Interviewer: The target is a toprim domain-containing protein from Chryseobacterium, possibly a single domain of it: MISIVQQIKKCSVSDALKYLSQFVDFYKAPVKKTIKEKSENYRIIKIQEIRHPALVDYLKSRKVLEQKDLVKEIHYQLGGKQGFGIGFQNNSKGFEIRNAYSKICLGKKDITLIQSEIKHTEIVLFEGFFDYLTFRNLEQDNTPSCDYLVLNSTAMFFKAEEILRGYDKILLFLDNDNNGVTLKTKIKNLYPNVEDCSLIFQDCKDLNEWWQLQNRFI

The starting design is a 68-residue minibinder: MDDEPSSIMIFFLEIALRFLKKQMEFIKDSDDPEERRKLEKQAKQLMKLAEMIFRRRERRERRRRDED

Co-folded model of the target and the binder:
């Protein structure tokens, strides 16, 4: 019989053991890690509003410059080299970092849940923060209110599962690639209250790509 | 379970249809028939999605009224 963990992850025994090790933090287990470069030291040099011309141009190229206040300019040191990019903070205080050339995570990988003081009845689910920025860019004063959840990686969905149970509707703005389709199918099977909004941009990989195409004809 | 479409989905569908209409008007005289064909395909798909969603909404509103 396939174990409950293997059924949830749909993965090998090795992957199931890796998945279970993430829950050890609840029960304080002394896990002997294999050596991973993901835990190497990094340092945040500064956090500021978006100012660097390269990052302004990158936000412009992604057609979301108007949403620059939802992200930060992060200057960092990693592995003895300095870098900078557009930073989007996750729930563990780590940062998803993007620029025209790289996509990295500084610190602990996690989801990003965005709520106001009033919990809304509907939540919108994104794979990456550029899709979240695109959604916010398209909002208007009369847009219905919602909470937002950015996975930052489809691998992080397990951290969202309990959160999503608290909503009357779950709206999917996930990617249309193989990983995104697999995840949408899983979510539709786990919850009765799912609406697949990726059908609106089904000929594009994601919402941000769709938005960029809409702006080609200015 | 509840077949009522989300107001958020309806809002973004309306945005998508507005931009599609603008694109089709902009390329009406385009020399690129492949791009025109892509937009016509997108229009057909979005109109089908819109019809399905509005039929769900219309049925939900009738059912709610009949429960009085």
């Amino acid at each position: 019989m396939i174990s409950i963990v293997q059924q949830i992850k749909k993965c090998s025994v090795s992957d199931a053991l890796k998945y279970l090790s993430q829950f050890v933090d609840f029960y304080k287990a002394p896990v002997k890690k294999t050596i991973k470069e993901k835990s190497e030291n990094y340092r945040i040099i500064k956090i500021q509003e978006i100012r660097h011309p390269a990052l302004v141009d990158y936000l412009k190229s992604r057609k979301v410059l108007e949403q620059k206040d939802l992200v930060k300019e992060i200057h960092y040191q990693l592995g003895g080299k300095q870098g900078f990019g557009i930073g989007f903070q996750n729930n563990s205080k780590g940062f998803e970092i993007r620029n025209a050339y790289s996509k990295i995570c500084l610190g602990k990988k996690d989801i990003t849940l965005i709520q106001s003081e009033i919990k809304h009845t509907e939540i919108v689910l994104f794979e990456g923060f550029f899709d979240y920025l695109t959604f916010r860019n398209l909002e208007q004063d009369n847009t219905p209110s919602c909470d937002y959840l950015v996975l930052n990686s489809t691998a992080m969905f397990f951290k969202a599962e309990e959160i999503l149970r608290g909503y009357d509707k779950i709206l999917l703005f996930l990617d249309n690639d193989n990983n995104g389709v697999t995840l949408k199918t899983k979510i539709k099977n786990l919850y009765p209250n799912v609406e697949d909004c990726s059908l609106i941009f089904q000929d594009c990989k994601d919402l941000n790509e769709w938005w960029q195409l809409q702006n080609r004809f200015i | 379970m509840d077949d009522e479409p989300s107001s958020i989905m309806i809002f973004f569908l309306e945005i998508a249809l507005r931009f599609l209409k603008k694109q089709m008007e902009f390329i009406k005289d385009s020399d690129d028939p492949e791009e025109r064909r892509k937009l016509e395909k997108q229009a057909k798909q979005l109109m089908k999605l819109a019809e399905m969603i509005f039929r769900r909404r219309e049925r939900r509103e009738r059912r709610r009224r009949d429960e009085d």

Where does it sit?

Designer: On a surface of helices, strands and loops, where the target's hydrophobic Phe135, Leu138, Phe173 and Trp210 mix with polar and charged residues. The binder's first helix makes most of the contacts, and its second helix and opening loop add others. Every structure and outcome here is computed, with no confirmation by experiment.

Interviewer: How does predicted affinity change with F19M/E35K?

Designer: It falls. In the binder's first helix, Met19 still touches the target's Trp211 and Gln214, but without phenylalanine's ring. In the second, Lys35 rests against the target's Phe217, whereas Glu35 formed a salt bridge with its Arg216. The bridge from binder Arg56 to target Glu195 also goes. Either mutation could be responsible.

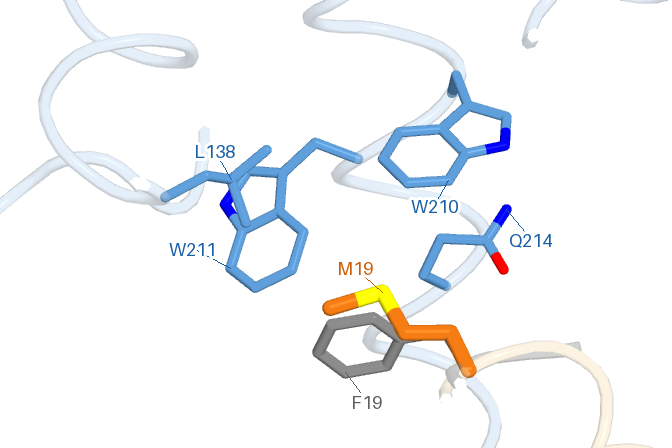
F19M near the target's Trp211 and Gln214, with the old side chain gray, the new one orange and target residues blue. Here and below, any dashes link polar atoms that lie close in one sampled model; the text counts only contacts that most of the models share.

Interviewer: Does F12R leave binding unchanged?

Designer: No, predicted binding drops sharply. The binder's Phe12, in the first helix, nestles against the target's Phe135, Leu138 and Phe173. With arginine, the candidate cannot be placed reliably, probably because burying a charge among those hydrophobic groups is costly.

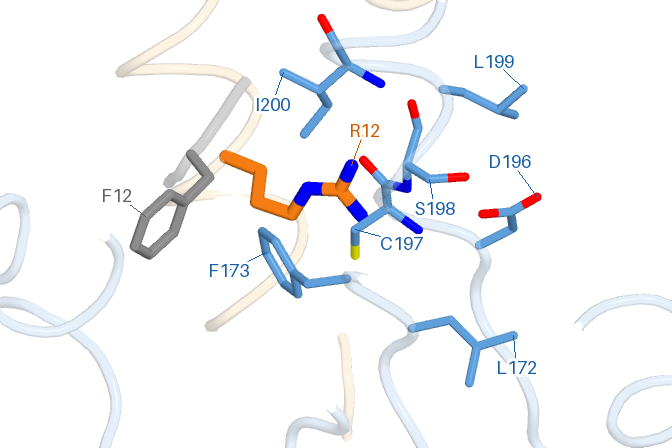
F12R laid onto the parent's pose, near the target's Phe173, Cys197 and Ile200.

Interviewer: Will E4K let the binder engage the target more strongly?

Designer: No, less strongly, by prediction. This loop residue keeps its backbone hydrogen bond to the target's Lys169, but the binder shifts. Its Ile8 and Met9 gain contacts, while its Ser7 leaves target Pro144 and its Phe11 leaves target Gln140 and Thr143. A new positive charge near Lys169 may drive the movement.

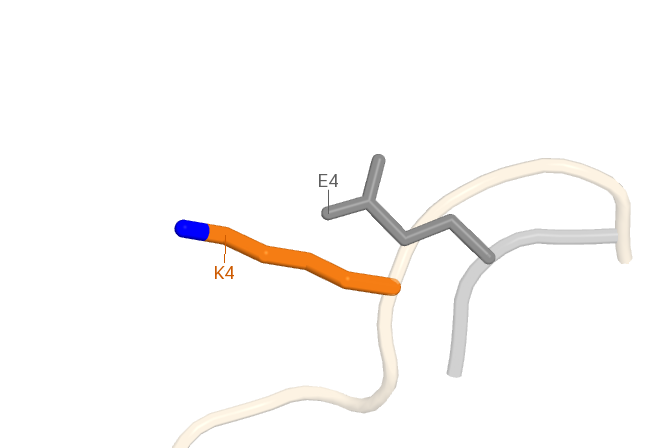
E4K, with the parent laid onto the new pose.

Interviewer: If we swap in R56H, does the binder hold on any differently?

Designer: Yes, its modelled hold weakens. Arg56, in the second helix, forms a salt bridge with the target's Glu195, though it also lies near the target's positive Lys169. The shorter, mostly neutral histidine finds no lasting contact, suggesting that the bridge outweighs the repulsion.

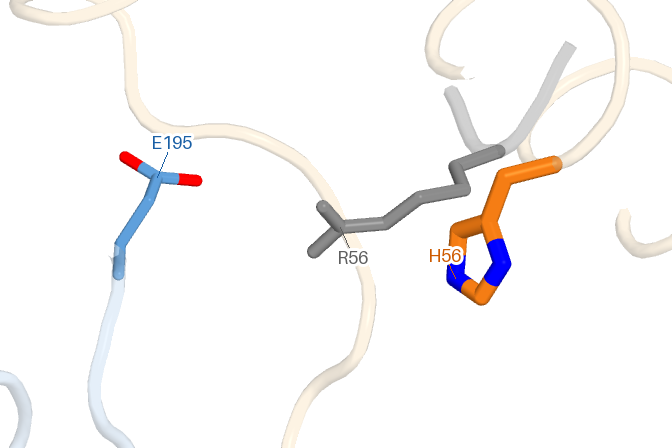
R56H beside the target's Glu195.

Interviewer: Describe what A16V/Q42H does to predicted affinity.

Designer: It falls steeply, and no dependable arrangement emerges. In the parent, still the starting design, Ala16 lies against the target's Trp210, while Gln42 only grazes its Asp203. Branched valine may crowd the tryptophan, but the two mutations cannot be separated here.

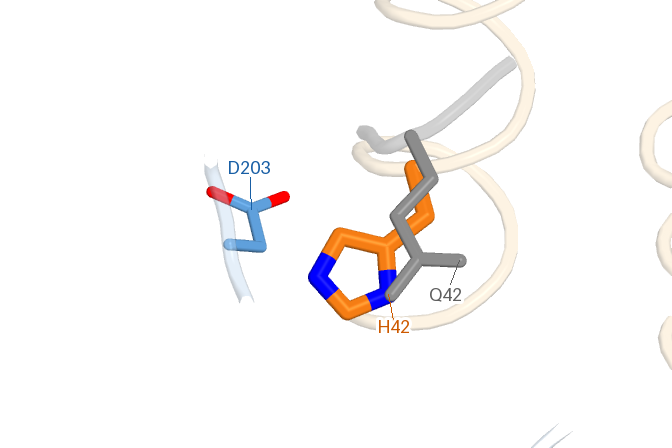
Q42H laid onto the parent's pose, beside the target's Asp203.

Interviewer: Is binding the same with A16L/Q23T?

Designer: No, computed binding goes far down, and the binder's placement becomes uncertain. Leucine adds bulk where alanine meets the target's Trp210. The binder's Gln23 normally hydrogen-bonds to target Gln214 and touches target Phe217, which threonine may be too short to reach. Crowding, lost reach or both could explain it.

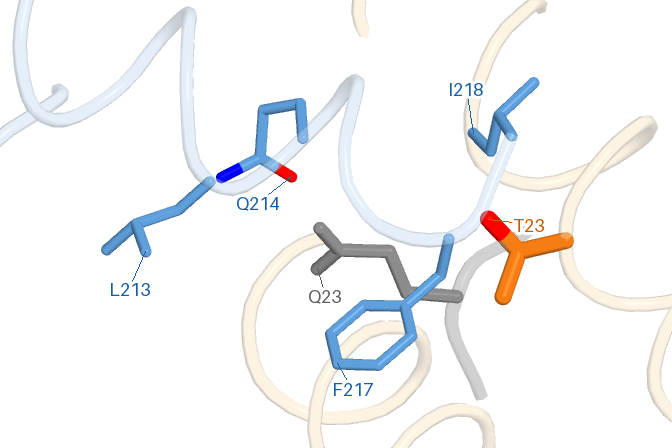
Q23T near the target's Gln214 and Phe217.

Interviewer: Will F12N make the binder engage more strongly?

Designer: No, far less strongly in the prediction, with no convincing fit. Asparagine is neutral, yet fares poorly like arginine. The common cause is probably the loss of a large hydrophobic ring against the target's Phe135, Leu138 and Phe173.

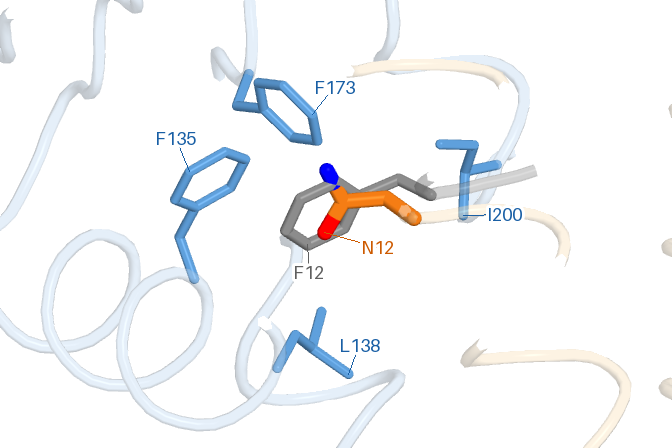
F12N among the target's Phe135, Leu138, Phe173 and Ile200.

Interviewer: With Q45S, is the hold any different?

Designer: Yes, the binder is predicted to hold on better. Serine, in the second helix, touches the target's Gln202 just as glutamine does, and binder Met9 gains contact with target Ile200. A smaller side chain may let the surfaces settle together. This candidate becomes the parent.

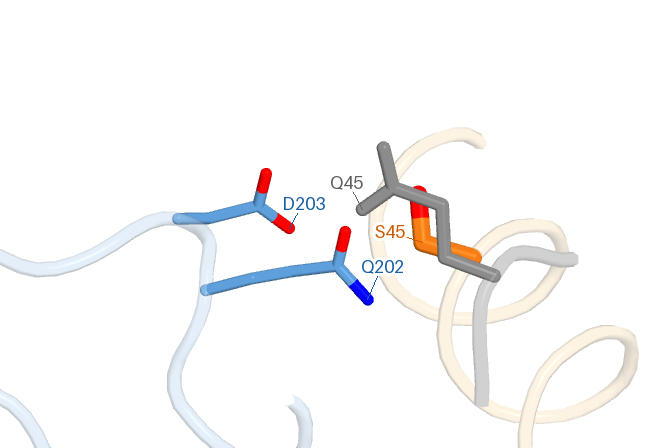
Q45S beside the target's Gln202 and Asp203.

Interviewer: What happens to predicted affinity with I8V?

Designer: It falls. Ile8, early in the first helix, fits among the target's Phe135, Pro144, Cys146 and Leu171. Valine trades Cys146 for the target's Phe173, the binder shifts, and its Met9 loses target Ile200. Valine is hydrophobic too, but seems too small to fill this space in the same way.

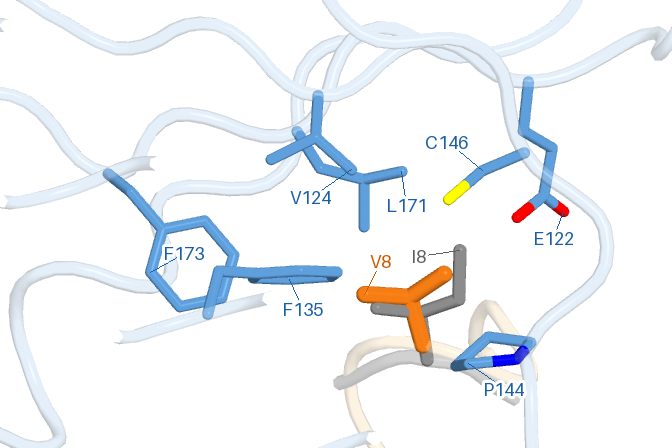
I8V among the target's Phe135, Pro144, Cys146, Leu171 and Phe173.

Interviewer: Does L13F/R56H leave binding as it is?

Designer: No, expected binding goes down. Binder position 13 only skims the target's Ile200 with either side chain, while His56 again forfeits the salt bridge to target Glu195. Other contacts rearrange, with binder Ser6 moving a hydrogen bond from target Glu122 to Glu195. Since R56H alone hurts the starting design, it is the likelier cause.

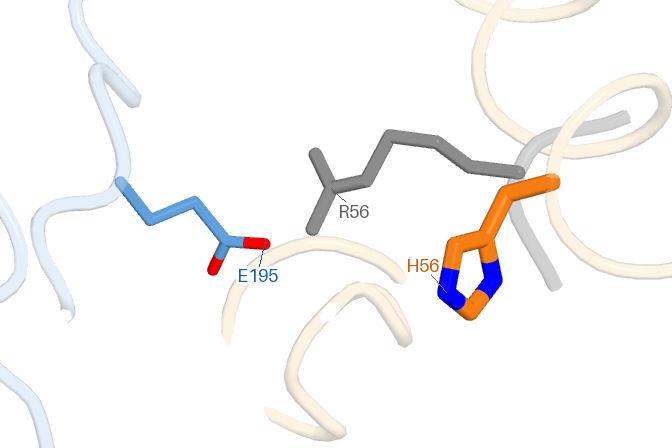
R56H, from L13F/R56H, near the target's Glu195.

Interviewer: Will F26Q strengthen engagement?

Designer: No, it is predicted to weaken it. The binder's Phe26, late in the first helix, lies against the target's Phe217. Glutamine stays in touch and adds a hydrogen bond to that residue's backbone, while binder Phe11 loses target Asn142. The new bond apparently does not repay the loss of aromatic packing.

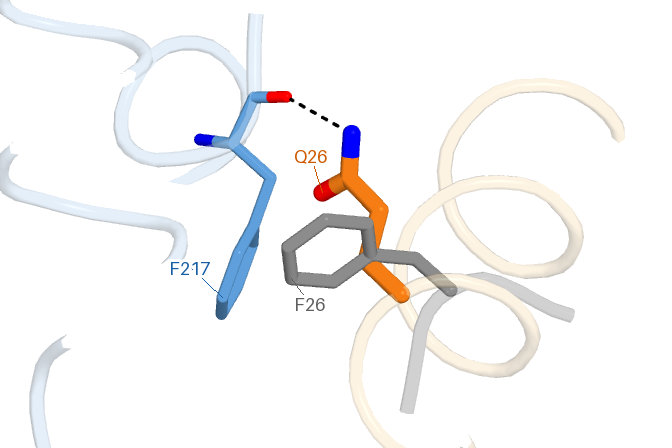
F26Q beside the target's Phe217, with the parent laid onto the new pose.

Interviewer: If we put in S7R, does the grip change?

Designer: Not really; the modelled grip is about the same. At the start of the first helix, either residue leans on the target's Pro144, and arginine's charge finds no partner. The parent keeps serine.

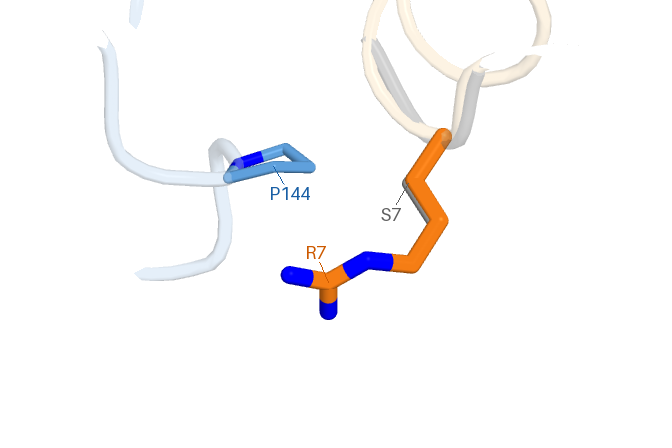
S7R beside the target's Pro144.

Interviewer: Describe the effect of M9L on predicted affinity.

Designer: It holds about steady. Leucine meets the same target residues as methionine: Glu195, Cys197 and Ile200. A hydrophobic side chain of similar size seems sufficient, but the mutation is not carried forward.

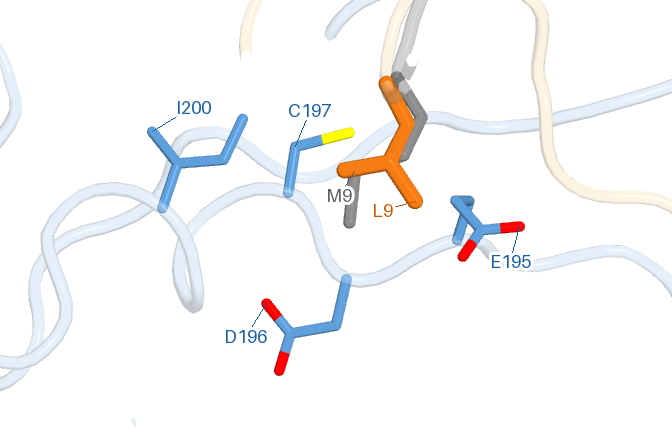
M9L near the target's Glu195, Cys197 and Ile200.

Interviewer: Is binding unchanged by E4K/I8Q?

Designer: No, predicted binding plunges, and the binder has no reliable position. E4K is already unfavorable alone in the starting design. The larger loss here suggests an added cost from putting a polar amide where Ile8 meets the target's Phe135 and Leu171.

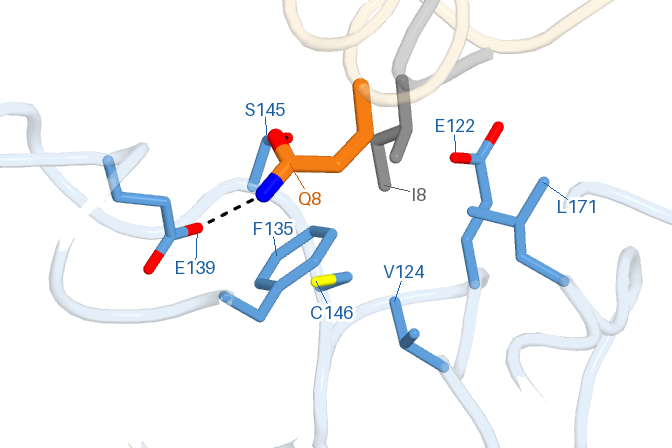
I8Q among the target's Phe135, Cys146 and Leu171.

Interviewer: Will F11M/Q23T give stronger engagement?

Designer: No, the computed engagement is much weaker. The binder's Phe11 covers the target loop at Gln140, Asn142, Thr143 and Pro144, whereas methionine turns to the target's Phe135, Leu138 and Glu139. Binder Thr23 loses the hydrogen bond to target Gln214 and finds no steady replacement. The binder shifts, and its opening loop loses hydrogen bonds to target Lys169 and Glu122. Neither mutation appears alone, so their shares are unknown.

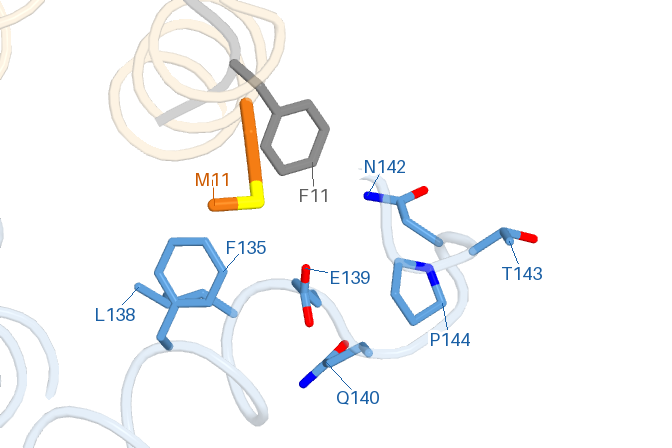
F11M near the target's Phe135, Leu138, Gln140 and Pro144.

Interviewer: If we swap in S7R/R60A, does the binder hold on differently?

Designer: Yes, it is expected to hold on better, and both mutations are kept. The binder shifts, but Arg7 touches the target's Pro144 as serine does, and position 60, in the second helix, has no lasting target contact before or after. S7R alone changes little, which points to R60A or the combination. The contacts do not explain the gain.

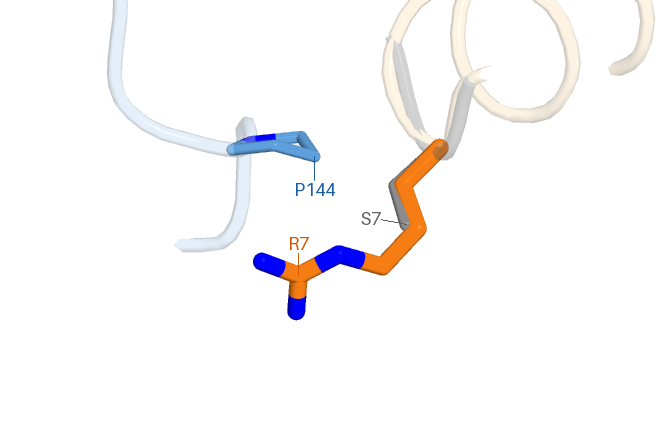
S7R, from S7R/R60A, next to the target's Pro144.

Interviewer: Which candidate is best overall?

Designer: The one carrying S7R/Q45S/R60A, predicted to bind far better than the start, with a confidently modelled interface: MDDEPSRIMIFFLEIALRFLKKQMEFIKDSDDPEERRKLEKQAKSLMKLAEMIFRRRERAERRRRDED

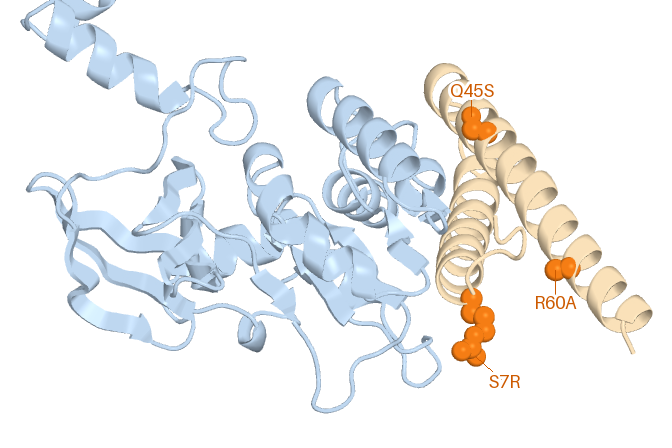
The whole final complex, with the target pale blue, the binder pale orange and the side chains changed by S7R/Q45S/R60A as orange spheres.

Interviewer: What does this target want from a binder?

Designer: The predictions favor a hydrophobic face on the first helix. They prefer binder Phe12 against the target's Phe135, Leu138 and Phe173, a full-sized isoleucine at binder position 8, and binder Phe26 against target Phe217. Position 9 accepts methionine or leucine. Paired mutations suggest, less firmly, keeping the binder's aromatic Phe11 and Phe19, small Ala16 and hydrogen-bonding Gln23.

Around that face, they favor binder Arg56 opposite target Glu195, glutamate over lysine at binder position 4, and possibly binder Glu35 opposite target Arg216. The gains come outside the hydrophobic core, from serine at position 45 and from Ala60 alongside Arg7. They argue against putting polar or charged groups in that core, shrinking its side chains, trading aromatic packing for a hydrogen bond at position 26, or giving up the salt bridge to the target's Glu195.